# Reading a Binder's Interface, One Substitution at a Time

Our target is a MarR family transcriptional regulator from Actinomycetes.

Target sequence: MPPSPDDDLGELIVRAARSLRGRWREVLEPWDLSPHQARALGVVGRAEGLRLSALAEGLRIAPRSATEVVDGLAGRGLVERVPDPTDRRAVLVQLTDEGRRVQAEVSAARAADARAALGRIPADERAELARLLRRFVDG

Starting binder, a 68-residue minibinder: MSDEEVVEIFLLMAKIIFELEEQGASPEEIRQIMEDFVWQLFKNNPDIDEETYDDFWDLIDFLVALLQ

Predicted complex (target, then binder):
């Protein structure tokens, strides 16, 4: 019944991370964004433009659904379509200035929520957990 | 994906995050790199479901917050 200490630690970490599940949708409520939309903003922004096909693949949705995601974000002024400078037949989706602002706000809210959730653990105990995890991954 | 496979990918993510921290990357830089890692992982592995995808995004939040 009791697993080894190393097995317990790995399982506990996964379960702790899963306790953050569901909070993501709540964090997004002020922006009325789905998790897919929020992830799309981040990826599009870091790629400095992204073809719609790549977006569909990364979100695991049909190309028609990716078009609907982009149309919804564009209708909110968060993204725009521009010609690909390397291939004029192709179109890239990129963030607008407002899209960059919203993506940064969403990213900050998500980070703050995670810090708040873990902040219930004293800092010295968080540091010890990180140390133990470091040893575990190096082992 | 099995719980054991999730743990294995989690351990890889933790190893990457610790190395980036040692190299002086900021929490935001680490988050961005790890989000791109998860994006590529799922793009290249079409049999992984959305719930497992959510797990790995939660793990980024957890691991980065743990180091702050």
């Amino acid at each position: 019944m009791p697993p080894s200490p190393d097995d317990d630690l790995g399982e506990l970490i996964v379960r702790a991370a899963r306790s953050l599940r569901g909070r993501w949708r709540e964090v997004l409520e002020p922006w009325d964004l789905s998790p897919h939309q929020a992830r799309a903003l981040g990826v599009v922004g870091r790629a400095e433009g992204l073809r719609l096909s790549a977006l569909a693949e990364g979100l695991r949705i049909a190309p028609r659904s990716a078009t609907e995601v982009v149309d919804g974000l564009a209708g909110r002024g968060l993204v725009e379509r521009v010609p690909d400078p390397t291939d004029r037949r192709a179109v890239l989706v990129q963030l607008t200035d407002e899209g960059r602002r919203v993506q940064a706000e969403v990213s900050a809210a998500r980070a703050a929520d995670a810090r708040a959730a873990l902040g219930r653990i004293p800092a010295d105990e968080r540091a010890e957990l990180a140390r133990l995890l470091r040893r575990f991954v190096d082992g | 994906m099995s719980d054991e496979e999730v743990v294995e990918i989690f351990l890889l993510m933790a190893k990457i995050i610790f190395e980036l921290e040692e190299q002086g990357a900021s929490p935001e830089e680490i988050r961005q790199i790890m989000e791109d890692f998860v994006w590529q992982l799922f793009k290249n592995n079409p049999d992984i479901d959305e719930e497992t995808y959510d797990d790995f995004w939660d793990l980024i939040d957890f691991l980065v917050a743990l180091l702050q």

Everything here, shapes and outcomes alike, is computed from modelled complexes, not measured at the bench.

## 1. D3M, V7Y, L66H

Two substitutions sit on the binder's helix 1, one near the end of helix 3. In the starting design, D3 forms a salt bridge with the target's R18, V7 rests against the target's G10 and V14, and L66 sits among the target's L118, R126, L129 and A130.

The binder with D3M, V7Y and L66H should bind the target far less avidly than the current lead, by prediction. The starting design stays in front. The model places none of the new side chains reliably, so there are no new contacts to read. A likely factor is that methionine has no charge to offer R18.

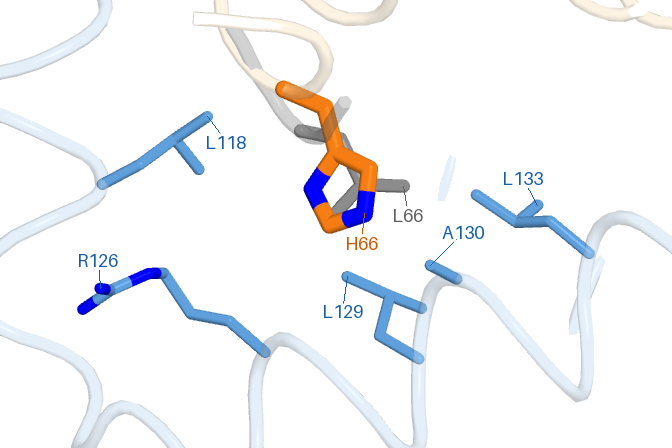
Close-up of L66H, with the old side chain gray, the new one orange, and target residues L118, R126, L129, A130 and L133 blue. The close-ups each come from a single predicted structure, whose polar contacts are dashed; the discussion ignores those that don't recur across predictions.

## 2. N45Q, E51L, L66P

N45 is in the loop before helix 3, and its backbone hydrogen-bonds to the target's R60. E51, early in helix 3, only grazes the target's R21. L66 is the same leucine as before, in its largely greasy setting.

Owing to N45Q, E51L and L66P, the complex is predicted to weaken greatly. The current lead is unchanged. Again the new side chains have no dependable position. Proline tends to disrupt helices, which may be part of the trouble at 66, though the three substitutions can't be separated.

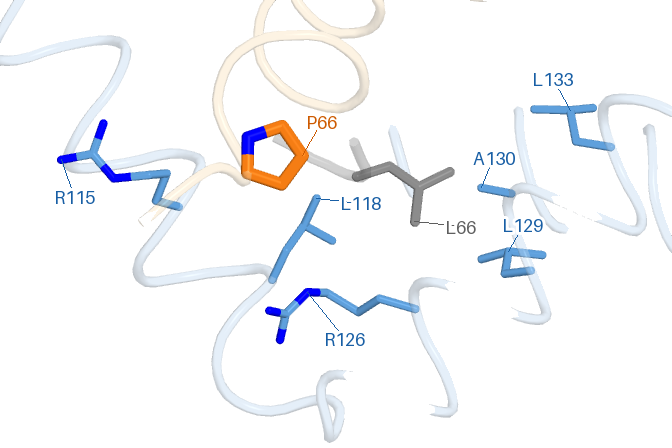
Close-up of L66P, laid onto the earlier design's pose, with target residues L118, R126, L129, A130, L133 and R115.

## 3. F18D, D61Q

F18, on helix 1, lies against the target's L133, R134 and V137. D61, on helix 3, makes a salt bridge with the target's R110.

F18D and D61Q on the binder: predicted binding down vs. the current lead, which we keep. D18 gains a salt bridge with the target's R134, but loses L133 and comes near the target's D138, another negative charge. Q61 has only faint contact around R110. Perhaps the new salt bridge doesn't repay the lost hydrophobic contact.

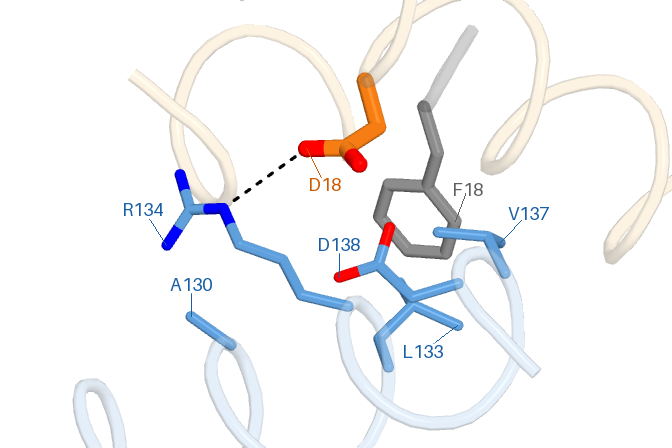
Close-up of F18D, with target residues A130, L133, R134, V137 and D138.

## 4. F18A, E50R, A65G

F18 comes up again, with the same three target neighbors. E50, at the start of helix 3, hydrogen-bonds to the target's H36. A65, near that helix's end, touches the target's A114, R115 and L118.

What F18A, E50R and A65G do, basically, is reduce predicted binding. The current lead stays. A18 has no lasting contact with the target, and G65 very little. R50 keeps the bond to H36 and reaches R60, but sits near R39, positive beside positive. Alanine is probably too small to replace phenylalanine's contacts.

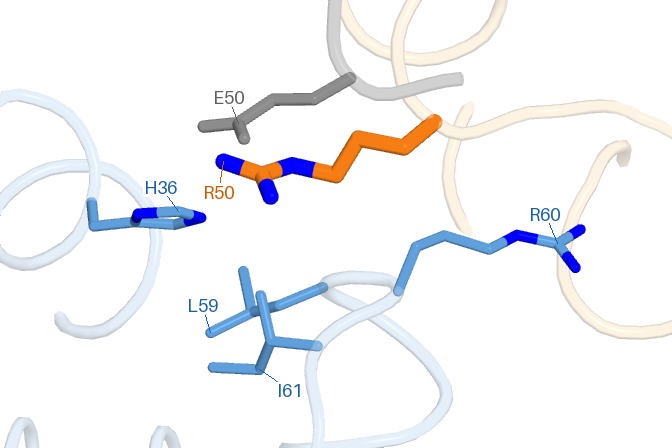
Close-up of E50R, with target residues H36, L59, R60 and I61.

## 5. E51Y, D55W

Both residues are on helix 3. E51 merely grazes the target's R21, while D55 holds salt bridges with the target's R18 and R21.

The binder with E51Y and D55W should bind the target less avidly than the current lead, so neither is carried forward. Y51 still only grazes R21. W55 keeps touching both arginines, but as an uncharged ring it can't form salt bridges with them. That lost charge pairing is the likeliest reason.

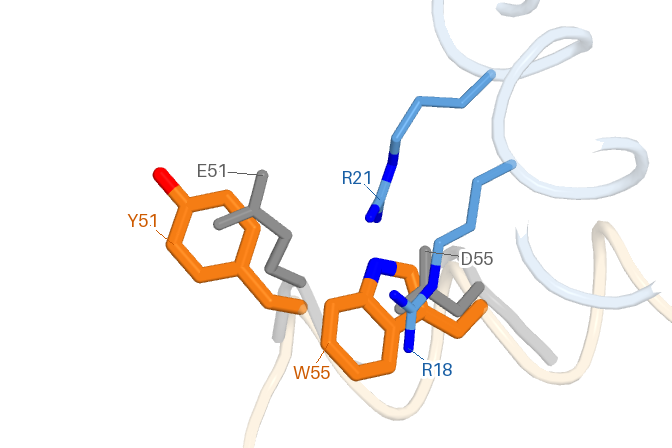
Close-up of D55W and E51Y, with target residues R18 and R21.

## 6. L11V, R31W, W57E

One substitution per helix. L11 on helix 1 touches the target's F136 and V137. R31 on helix 2 lies on the target's A111, uncomfortably near the positive R110. W57 on helix 3 covers the target's R39 and R110, and its backbone hydrogen-bonds to R110.

Owing to L11V, R31W and W57E, the complex stays about as strong as before, by prediction. The current lead stands. V11 keeps only V137, W31 rests on R110 and A111, and E57 trades its contacts for a salt bridge with R39. Gains and losses may simply cancel.

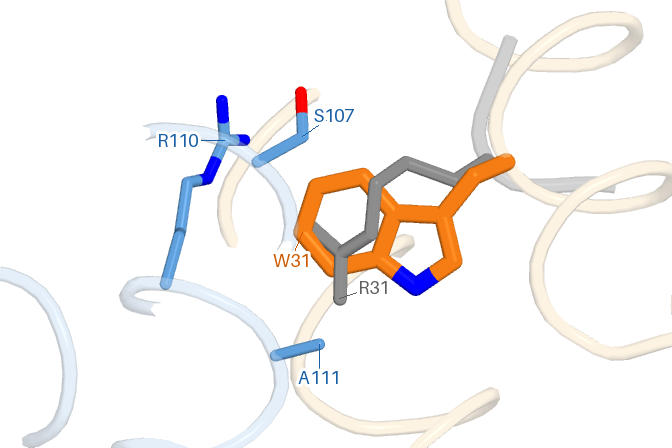
Close-up of R31W, with target residues S107, R110 and A111.

## 7. F18L, E22G, L66I

F18 and L66 return, in the settings we know. E22, toward the end of helix 1, makes a salt bridge with the target's R134.

F18L, E22G and L66I on the binder: predicted binding down vs. the current lead, which remains. L18 holds on to R134 but loses L133 and V137. G22 has no side chain to pair with R134. I66 keeps most of its neighbors but drops A130. The lost charge pair and the thinner hydrophobic contact both plausibly contribute.

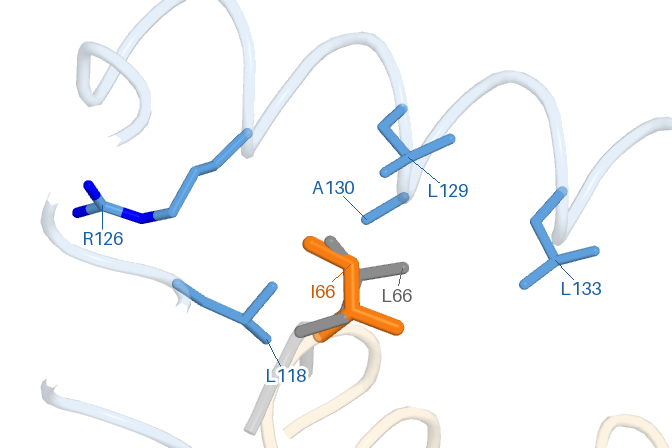
Close-up of L66I, with target residues L118, R126, L129, A130 and L133.

## 8. V6I, D54E, L63A

These look gentle. V6 on helix 1 touches the target's V14. D54 on helix 3 forms a salt bridge with the target's R39. L63, further along helix 3, hardly meets the target's L133.

What V6I, D54E and L63A do, basically, is reduce predicted binding, and the current lead holds. E54 preserves the salt bridge, as its matching charge would suggest. I6 loses its steady contact with V14, and A63 has none. Elsewhere, the binder's Y53 and W57 let go of R39 and R110. The contacts don't show which substitution is responsible.

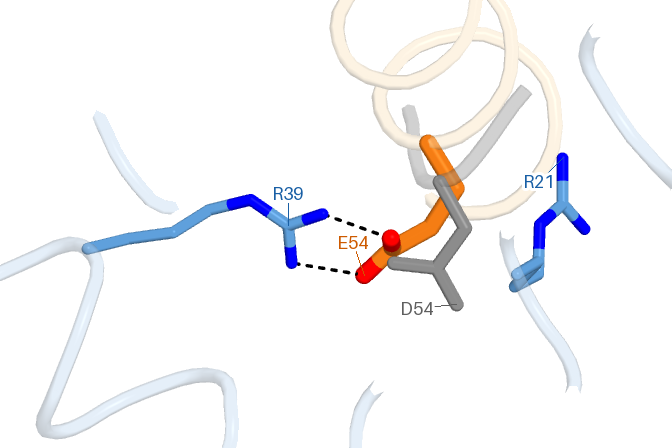
Close-up of D54E, with target residues R21 and R39.

## 9. Y53T, L59V, L66S

All three are on helix 3. Y53 lies on the target's R39, L59 on the target's A17, and L66 in its usual place.

The binder with Y53T, L59V and L66S should bind the target far less avidly than the current lead, which we retain. T53 shifts to R60, V59 has slight contact with I13 and A17, and S66 keeps only a trace of L118. Serine is small and polar, a poor match for the hydrophobic residues that leucine was covering.

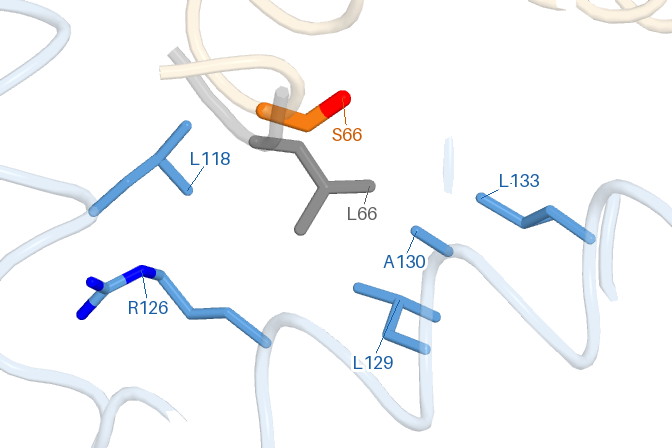
Close-up of L66S, with target residues L118, R126, L129, A130 and L133.

## 10. F10L, D58A

F10 on helix 1 touches the target's I13 and L133. D58 on helix 3 makes a salt bridge with the target's R21.

Owing to F10L and D58A, the complex is predicted to strengthen. Both carry forward, and this binder becomes the current lead. L10 now meets I13 and V14. A58 gives up the salt bridge but touches A17, R21 and W24. A small, uncharged residue may suit A17 and W24 better than an acid, though F10L could equally deserve the credit.

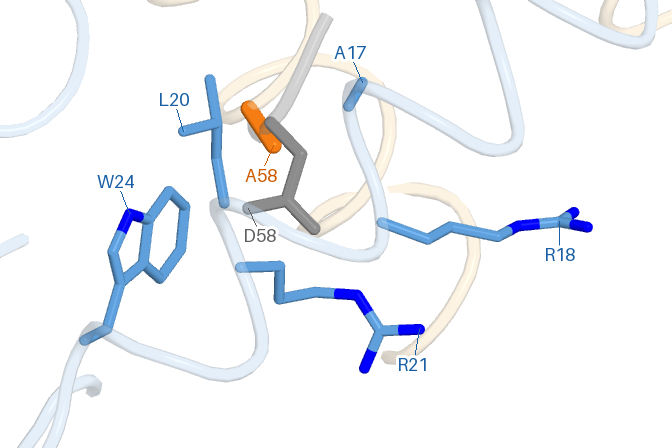
Close-up of D58A, with target residues A17, R18, L20, R21 and W24.

## 11. E51D, F62L

In the new lead, E51 has a salt bridge with the target's R21. F62, also on helix 3, touches the target's I13, A16, A17, L20 and L118.

E51D and F62L on the binder: predicted binding flat vs. the current lead, which stays as it is. D51 keeps the salt bridge, and L62 keeps A16, L20 and L118. Charge is preserved at one position and hydrophobic character at the other, which probably explains the small effect.

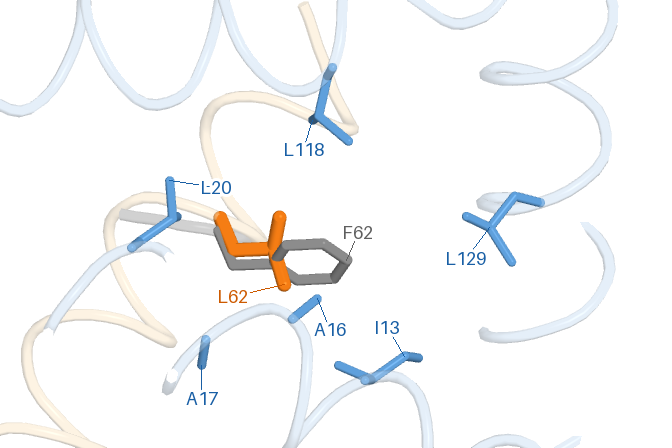
Close-up of F62L, with target residues I13, A16, A17, L20, L118 and L129.

## 12. L11T, E35K, A58R

L11 touches the target's F136 and V137. E35 on helix 2 has salt bridges with the target's R46 and R110. A58, carried forward earlier, sits by the target's A17, R21 and W24.

What L11T, E35K and A58R do, basically, is greatly reduce predicted binding. The current lead stays. The model doesn't settle the new side chains. Still, K35 and R58 both put positive charge where the old residues faced target arginines, so repulsion is a reasonable suspect.

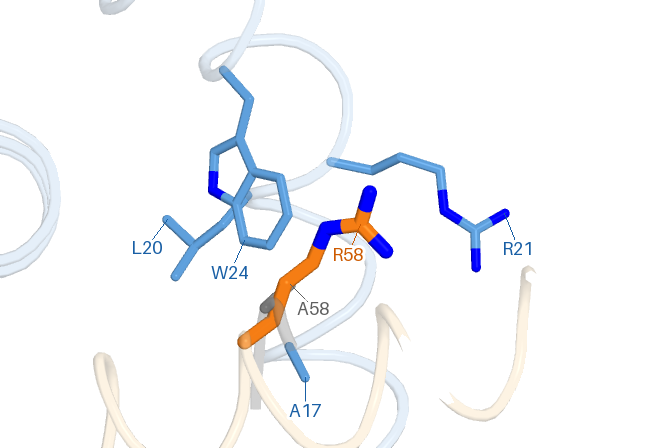
Close-up of A58R, with target residues A17, L20, R21 and W24.

## 13. W39E, D61Y, F62L

W39 on helix 2 covers the target's V43, G58 and L59. D61 on helix 3 pairs with the target's R110. F62 has the same hydrophobic neighbors as two steps ago.

The binder with W39E, D61Y and F62L should bind the target more avidly than the current lead. All three carry forward, making a new lead. E39 gains a salt bridge with R46. Y61 touches W24, S107, R110 and A111 and hydrogen-bonds to S107. L62 keeps all its old neighbors except I13. Tyrosine's aromatic ring and polar hydroxyl may suit this mixed patch, but the trio isn't separated here.

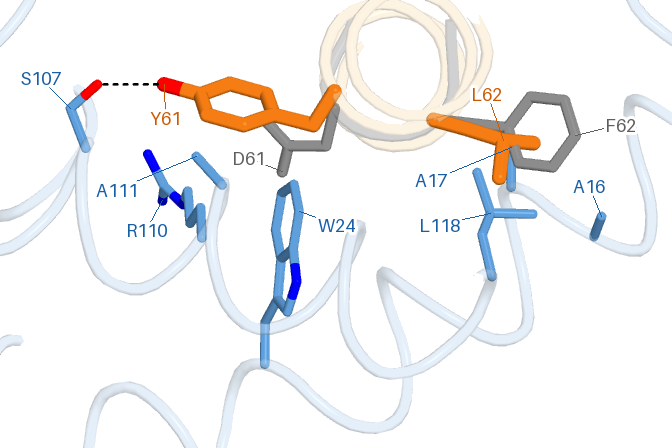
Close-up of F62L and D61Y, with target residues A16, A17, W24, S107, R110, A111 and L118.

## 14. K15Y, E51D, L59F

K15 on helix 1 touches the target's V137. E51 pairs with the target's R21, and L59 rests on the target's A17.

Owing to K15Y, E51D and L59F, the complex stays about as strong as before, by prediction, and the current lead is kept. Y15 still touches V137, D51 still pairs with R21, and F59 adds I13. Meanwhile the binder's L62 loses A17. With the main contacts conserved, little change is unsurprising.

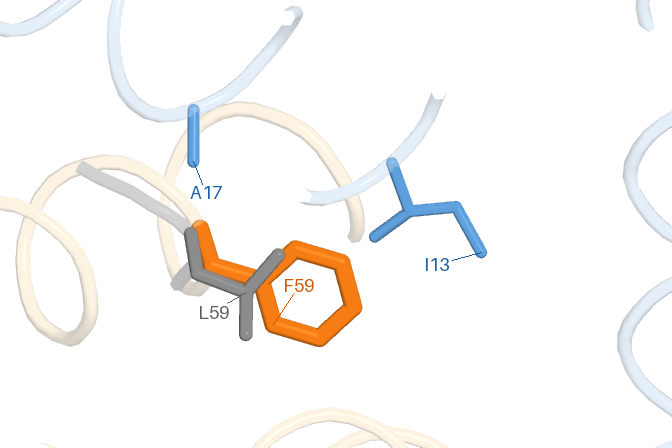
Close-up of L59F, with target residues I13 and A17.

## 15. F18Q, E35L

F18 still covers the target's L133, R134 and V137. E35 now has only light contact with the target's R46 and S107.

F18Q and E35L on the binder: predicted binding down vs. the current lead, which stays. Q18 hydrogen-bonds to the target's D138 but loses all three former neighbors. L35 rests on R46. One polar bond probably doesn't make up for the hydrophobic contact lost at 18.

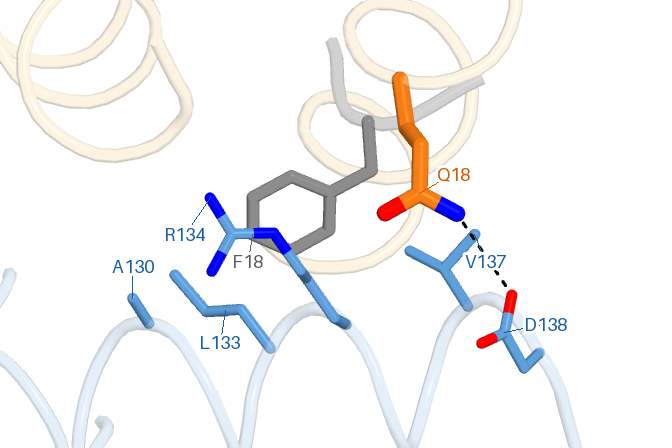
Close-up of F18Q, with target residues A130, L133, R134, V137 and D138.

## 16. E39L, Y61D

Both positions changed in the current lead. E39 pairs with the target's R46, and Y61 covers W24, S107, R110 and A111 on the target.

What E39L and Y61D do, basically, is reduce predicted binding, so E39 and Y61 remain. L39 has only light contact with V43 and G58. D61 regains the salt bridge with R110 but loses W24, S107 and A111. The aspartate's charge seems not to make up for the lost contacts, though E39L may share the blame.

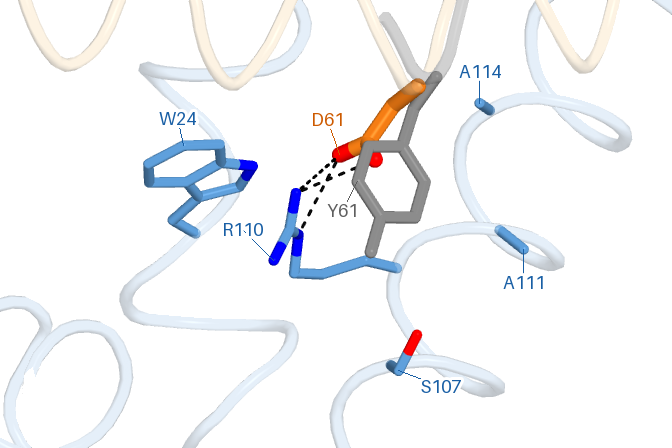
Close-up of Y61D, with target residues W24, S107, R110, A111 and A114.

## 17. V6F, F42Q

V6 touches the target's V14. F42, on helix 2, lies on the target's L59 and R60, and its backbone hydrogen-bonds to R60.

The binder with V6F and F42Q should bind the target far less avidly than the current lead, which is kept. F6 still meets V14. Q42 keeps R60 but loses L59 and the backbone bond. Polar glutamine is likely a weaker partner for L59, yet these contacts alone don't explain so large a drop.

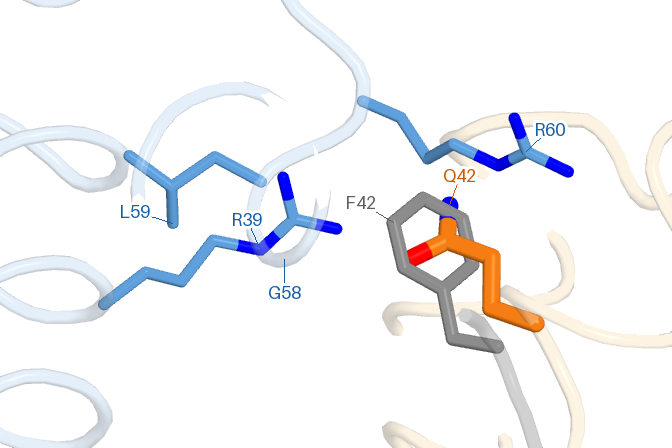
Close-up of F42Q, with target residues R39, G58, L59 and R60.

## The final design

The best binder overall is the lead from step 13, carrying F10L, W39E, D58A, D61Y and F62L. It is predicted to bind far better than the starting design.

Final binder: MSDEEVVEILLLMAKIIFELEEQGASPEEIRQIMEDFVEQLFKNNPDIDEETYDDFWALIYLLVALLQ

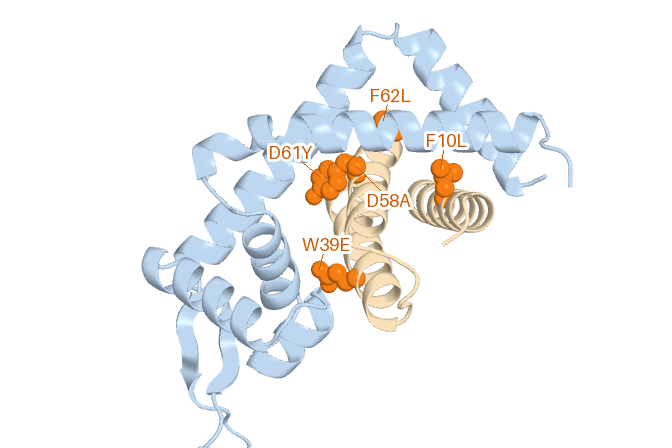
The whole final complex, with the target pale blue, the binder pale orange, and side chains that differ from the start shown as orange spheres.

## What this target wants from a binder

The predictions favor hydrophobic anchors at both ends of the interface. At binder position 66, leucine suits the target's L118, L129 and A130; histidine, proline, serine and even isoleucine all appear in weaker sets. At 18, phenylalanine covers L133, R134 and V137; aspartate, alanine, leucine and glutamine all lose L133, and every set containing them falls. Other substitutions came along each time, so these are strong hints, not proofs.

Between the anchors, the target's arginines favor acids. D55 faces R18 and R21, and its one replacement, tryptophan, came in a weaker pair. At 51, aspartate serves about as well as glutamate opposite R21. Glutamate at 39 can pair with R46. Added positive charge is best avoided here: E50R, E35K and A58R all sit in losing sets.

But not every salt bridge is worth keeping. The predictions favor small alanine at 58, beside A17 and W24, and tyrosine at 61, across W24, S107, R110 and A111. Leucine works at 62. These gains came in groups, so the individual credit remains open.